# Side-chain swaps in a minibinder against bovine CEBPZ opposite strand

The starting design is a 64-residue minibinder whose two helices lie against a largely helical, hydrophobic surface of the bovine CEBPZ opposite strand protein.

Target sequence: MRNPWSPRLRMSRSMDPLAKKIFKGVLVAELMGIFGAYFLFNKMNTSQDFRHTMSKKFPFILEVYYKSIEQSGMYGIREQDQEKWLSNKN

Starting design: SEAEEDEFFFATTLGLAAETIGDLEEALAEESSEEIREILRNQIEVFTEWYNLFAELQDEVRAQ

The two are predicted to dock like this:
Amino acid sequence: MRNPWSPRLRMSRSMDPLAKKIFKGVLVAELMGIFGAYFLFNKMNTSQDFRHTMSKKFPFILEVYYKSIEQSGMYGIREQDQEKWLSNKN
Amino acid sequence: SEAEEDEFFFATTLGLAAETIGDLEEALAEESSEEIREILRNQIEVFTEWYNLFAELQDEVRAQ
């Protein structure tokens, strides 16, 4: 390598516009994550039918919801859901 | 209405994910550093998985 300074300088300069693109991607992911989580939580909080769909399609996400409300002190929803969905199978 | 709020959320979220994927794919096509290309590919994969998740959720909400 003729110029050992060039790789460091090139990475620094090429990282400025690329760093903005990667940072934008991270920022968008954080915002989508926040609004996505808010949307899912609100839907699961207000609709037992949506929770039933989630139990079939994305059971991991529903489990996070149950654990979150139980940690905040709201107990019984998991059991009410299971009782209703089990009785509907009958 | 709740249905209008749901549709606005999905249109915005899916549109933003699709636009971001396009921007990242454009950046990937121009990037020669393999280290940075891997970062871009990982971001594209994350947004693609997000898009597919919320597209499936949109279908399920519409079916209710």

The binder's first helix rests Phe9 and Phe10 on target Phe39, with salt bridges to target Lys43 and Lys24 on either side. Its second helix runs from target Leu18, past Met32, to Phe50 and Phe58. All structures and binding effects here are computed rather than measured, and may be mistaken. Each candidate makes a swap in the parent sequence, meaning the best binder so far.

1. Introduced into this binder, Trp50Met is predicted to improve binding. The tryptophan lies against target Met32 and Gly33, whereas methionine meets Ala29 and Met32. Binder Phe9 also picks up target Phe35, and binder Phe54 reaches target Met32. A slimmer side chain probably lets the helices settle together more comfortably. The swap is carried forward.

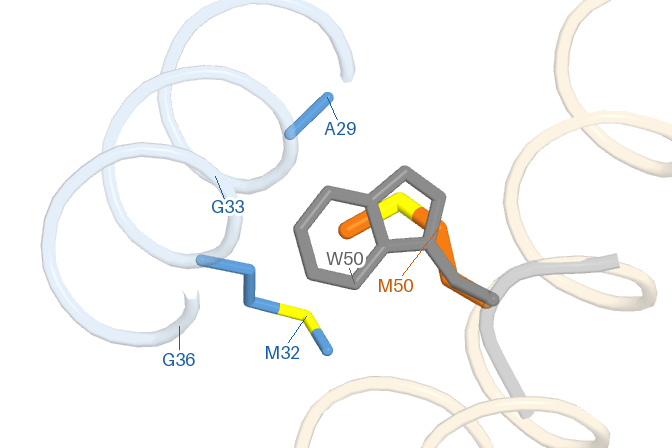
Trp50Met beside target Ala29, Met32, Gly33 and Gly36, with the old side chain gray, the new one orange and target residues blue. These views use one predicted model apiece and draw its polar contacts as dashes; the text goes by what most predictions agree on, which may be fewer bonds.

2. With the parent sequence as the baseline, Leu53Phe raises predicted affinity. Leucine touches only target Phe58, while the ring spans target Leu40, Phe58 and Ile61, apparently filling a hydrophobic recess more completely. Neighboring binder residues gain packing on target Gly36 and Phe50, though some is lost at target Leu18 and Ile22. Phe53 joins the parent sequence.

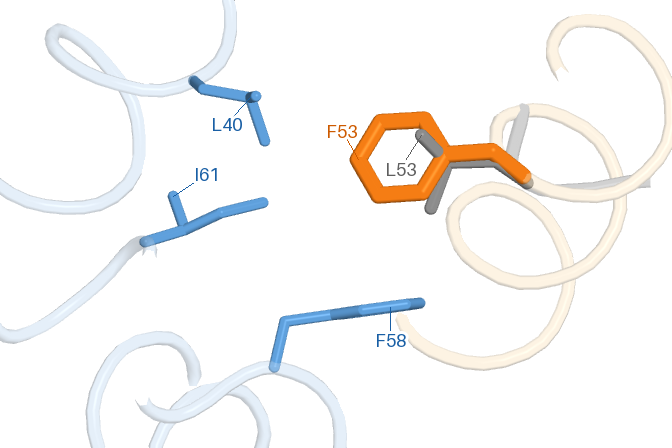
Leu53Phe with target Leu40, Phe58 and Ile61.

3. Modelled affinity after Phe54Asn stands below that of the parent sequence. The ring covers target Met32 and Gly36, but asparagine only grazes Met32. Glycine leaves a hollow on a helix that a small polar residue is unlikely to fill, and new packing of binder Gln43 on target Ile22 does not compensate. Phe54 stays.

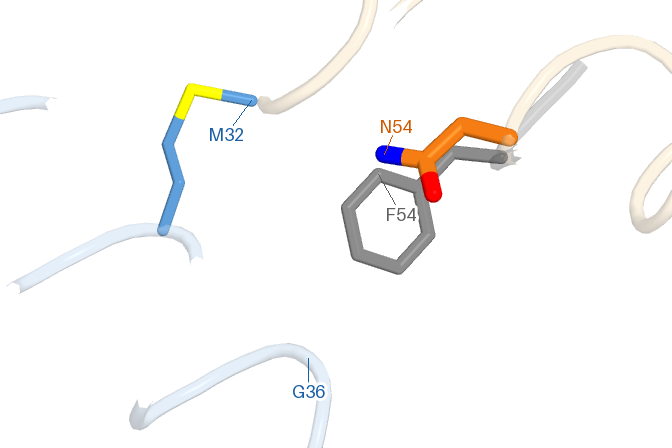
Phe54Asn opposite target Met32 and Gly36.

4. In this binder, Glu60Ile improves computed binding. Glutamate touches target Thr53 and forms a salt bridge with Lys57. Isoleucine gives up the charge pair and nestles among target Phe50, Thr53, Lys57 and Phe58, suggesting that nonpolar burial is worth more here. Binder Val61 gains target Phe39, while binder Leu57 leaves target Phe50. Ile60 is kept.

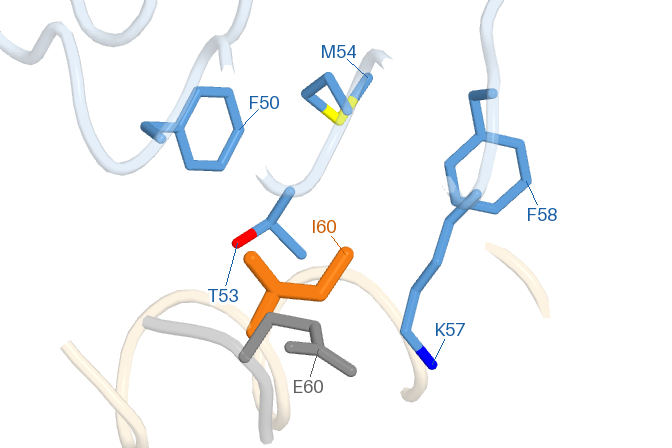
Glu60Ile among target Phe50, Thr53, Met54, Lys57 and Phe58.

5. Against the parent sequence, Glu31Thr keeps predicted affinity about at baseline. Either residue, sitting in the binder's connecting loop, merely brushes target Leu18, so there seems little to gain or lose. The swap is not retained.

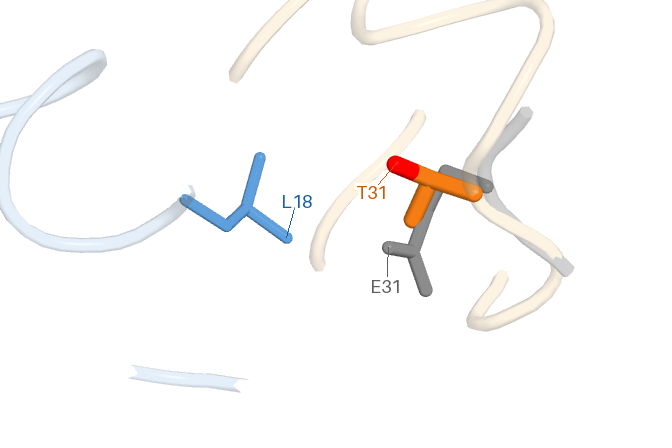
Glu31Thr near target Leu18.

6. Expected affinity after Asp59Glu is roughly level with that of the parent sequence. Neither acid holds a lasting contact with the target from this spot on the second helix, and the charge is unchanged. Asp59 remains.

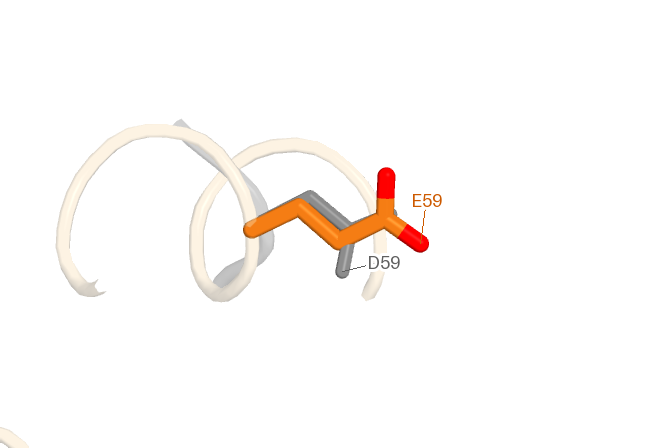
Asp59Glu, with no target residue close enough to be drawn.

7. Placed in the second helix, Ile39Phe has little predicted effect on binding. Both side chains lean on target Ile22. Binder Glu19, Asp23 and Glu26 gain polar interactions with target Lys21 or Lys24, while binder Leu16, Ile36 and Gln43 lose contacts with target Met32, Leu18 and Ile22, respectively. These shifts may cancel, and Ile39 stays.

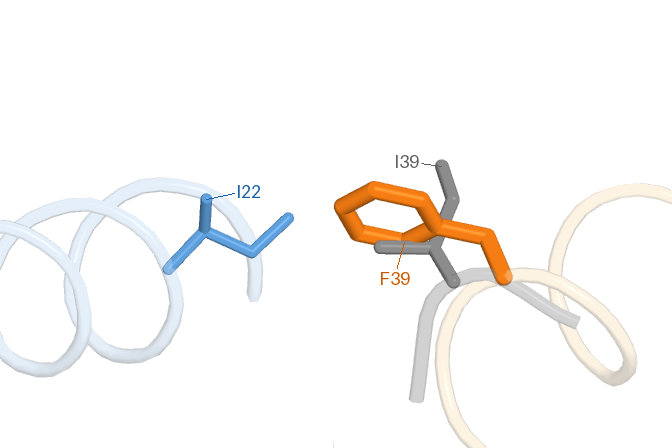
Ile39Phe against target Ile22.

8. Relative to the parent sequence, Ile60Val holds modelled affinity near baseline. Valine still meets target Phe50, Thr53 and Lys57 but falls short of Phe58, and binder Val61 loses target Phe50. A smaller branched hydrophobe appears sufficient, though the parent sequence keeps isoleucine.

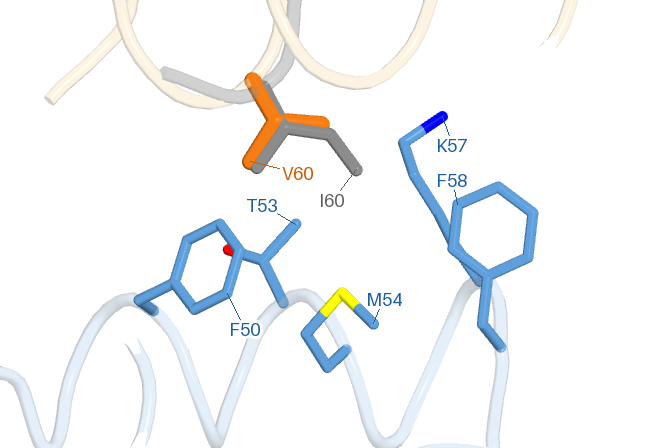
Ile60Val with target Phe50, Thr53, Met54, Lys57 and Phe58.

9. Computed affinity after Phe10Leu stands about level with that of the parent sequence. Leucine takes over the first helix's contact with target Phe39, which suggests that this position can supply its nonpolar surface without a ring. Phe10 is left in place.

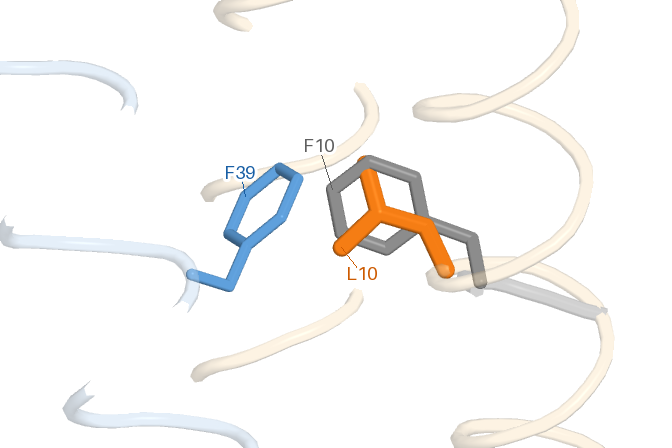
Phe10Leu beside target Phe39.

10. Introduced into this binder, Ile39Val leaves predicted binding essentially unchanged. Valine rests on target Ile22 just as isoleucine and phenylalanine do, so this site seems tolerant of hydrophobes of quite different sizes. The swap is set aside.

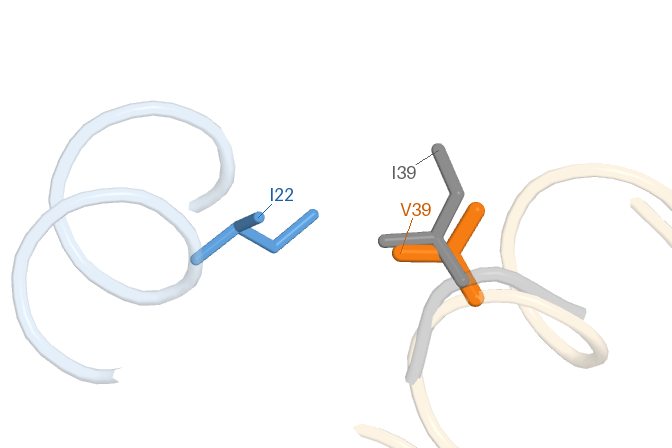
Ile39Val next to target Ile22.

11. With the parent sequence as the reference, Glu56Leu keeps expected affinity close to baseline. Leucine preserves the packing against target Phe58 but cannot form the salt bridge to target Lys57. Either that bridge contributes little or the greasier side chain offsets its loss. Glu56 remains.

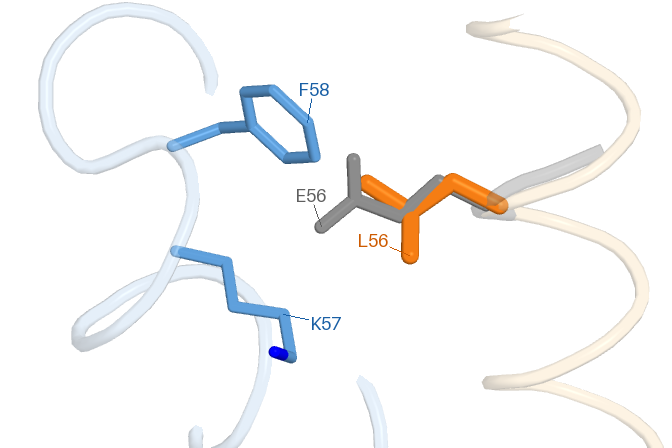
Glu56Leu with target Lys57 and Phe58.

12. Predicted affinity after Ile60Gln falls below that of the parent sequence. Glutamine retains target Thr53 but lets go of Phe50, Lys57 and Phe58. Binder Leu57 regains target Phe50, and binder Val61 loses target Phe39. Since glutamate also trails isoleucine while valine matches it, the patch seems to prefer a branched nonpolar residue. Ile60 stays.

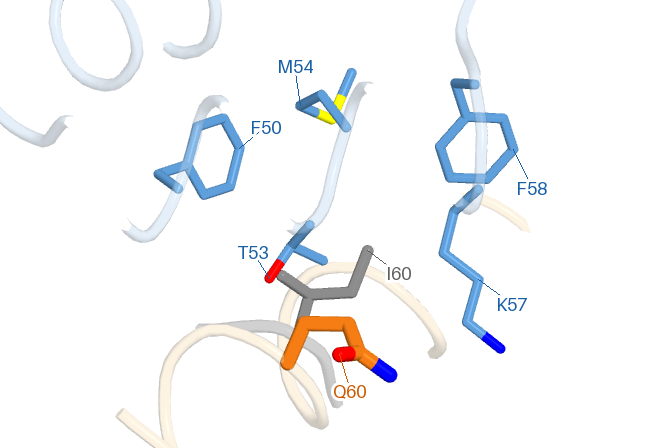
Ile60Gln amid target Phe50, Thr53, Met54, Lys57 and Phe58.

13. In the first helix, Asp6Thr is predicted to impair binding. Both residues touch target Phe39, but threonine loses the salt bridge to target Lys43, and binder Glu2 loses its own bridge to that lysine too. The two acids may work together to hold it in position. Asp6 is retained.

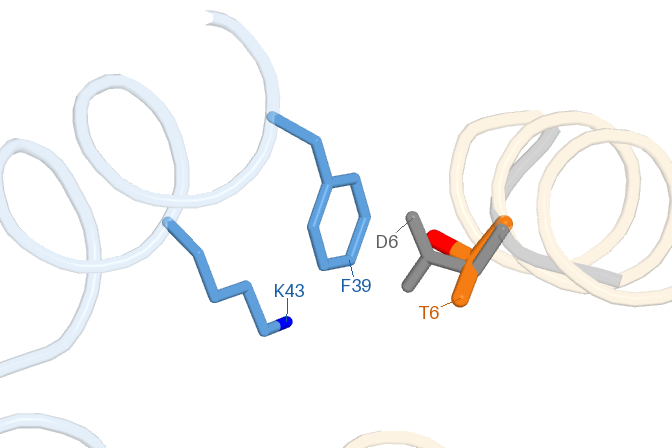
Asp6Thr near target Phe39 and Lys43.

14. Compared with the parent sequence, Gln64Met leaves computed affinity around baseline. The binder's terminal glutamine lies against target Asp49 and hydrogen-bonds to Thr53, whereas methionine turns to target Phe50. This looks like an even trade of polar for nonpolar contact, and Gln64 stays.

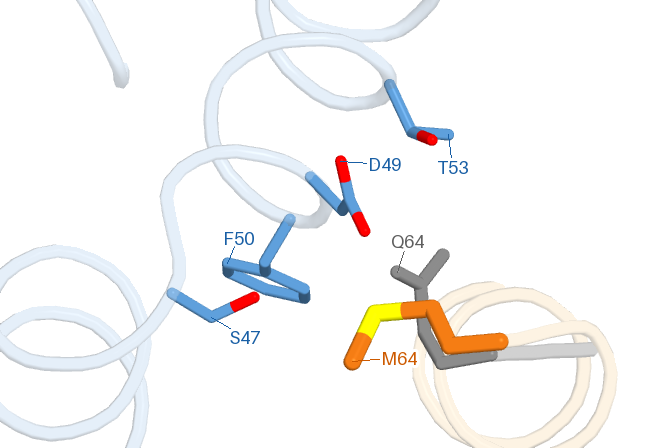
Gln64Met with target Ser47, Asp49, Phe50 and Thr53.

15. Modelled affinity after Met50Leu is about even with that of the parent sequence. Leucine sits on the same target residues, Ala29 and Met32, so a medium aliphatic chain probably matters more than the sulfur. Met50 is kept.

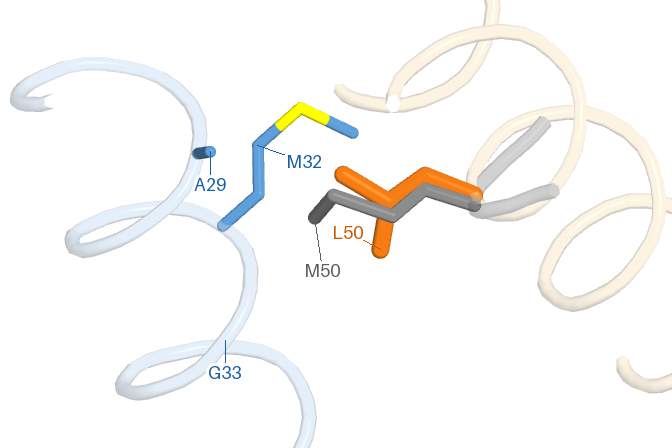
Met50Leu opposite target Ala29, Met32 and Gly33.

16. Put into this binder, Val61Glu impairs predicted binding. Valine, near the end of the second helix, tucks against target Phe39, Lys43 and Phe50. Glutamate replaces that packing with a salt bridge to Lys43, and binder Leu40 regains target Leu18. The lysine already has acidic partners, so another probably cannot repay the lost contact with the rings. Val61 remains.

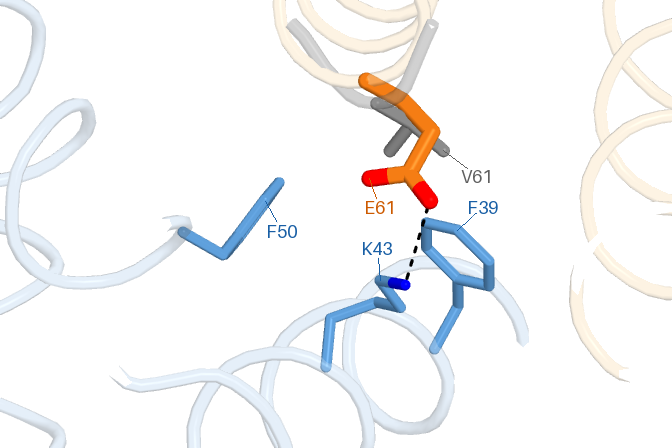
Val61Glu among target Phe39, Lys43 and Phe50.

The best design of the series is candidate 4, carrying Trp50Met + Leu53Phe + Glu60Ile. It is predicted to bind far better than the starting design, and its interface is modelled with confidence.

Final sequence: SEAEEDEFFFATTLGLAAETIGDLEEALAEESSEEIREILRNQIEVFTEMYNFFAELQDIVRAQ

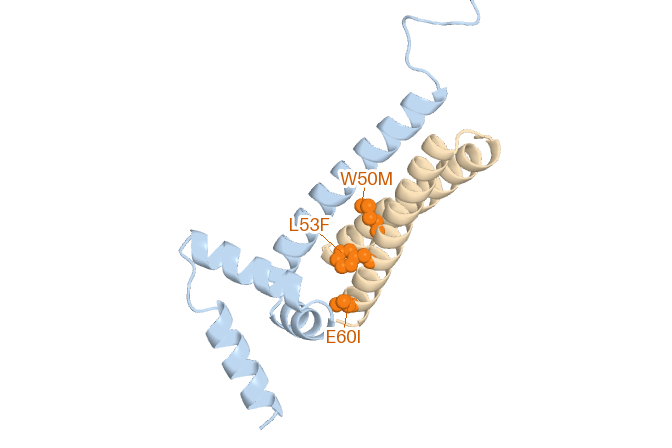
The final complex, with the target pale blue, the binder pale orange and the side chains that differ from the start as orange spheres.

Against this target, the predictions favor a continuous hydrophobic face on the binder's second helix. That means methionine or leucine at position 50 against target Ala29 and Met32, and phenylalanine at 53 among target Leu40, Phe58 and Ile61. They also favor phenylalanine at 54 over target Gly36, isoleucine or valine at 60 beside target Phe50, and valine at 61. Binder Phe9, Leu16 and Phe47 contribute modelled packing too, although no swap tests them. On the first helix, aspartate at 6 is favored as a partner for target Lys43.

Binder positions 10, 31, 39, 56, 59 and 64 tolerate the alternatives tried. The predictions argue against bulky tryptophan at 50, the smaller leucine at 53, removing the acid at 6, and polar residues at 54, 60 or 61, even where they offer a salt bridge in exchange for packing.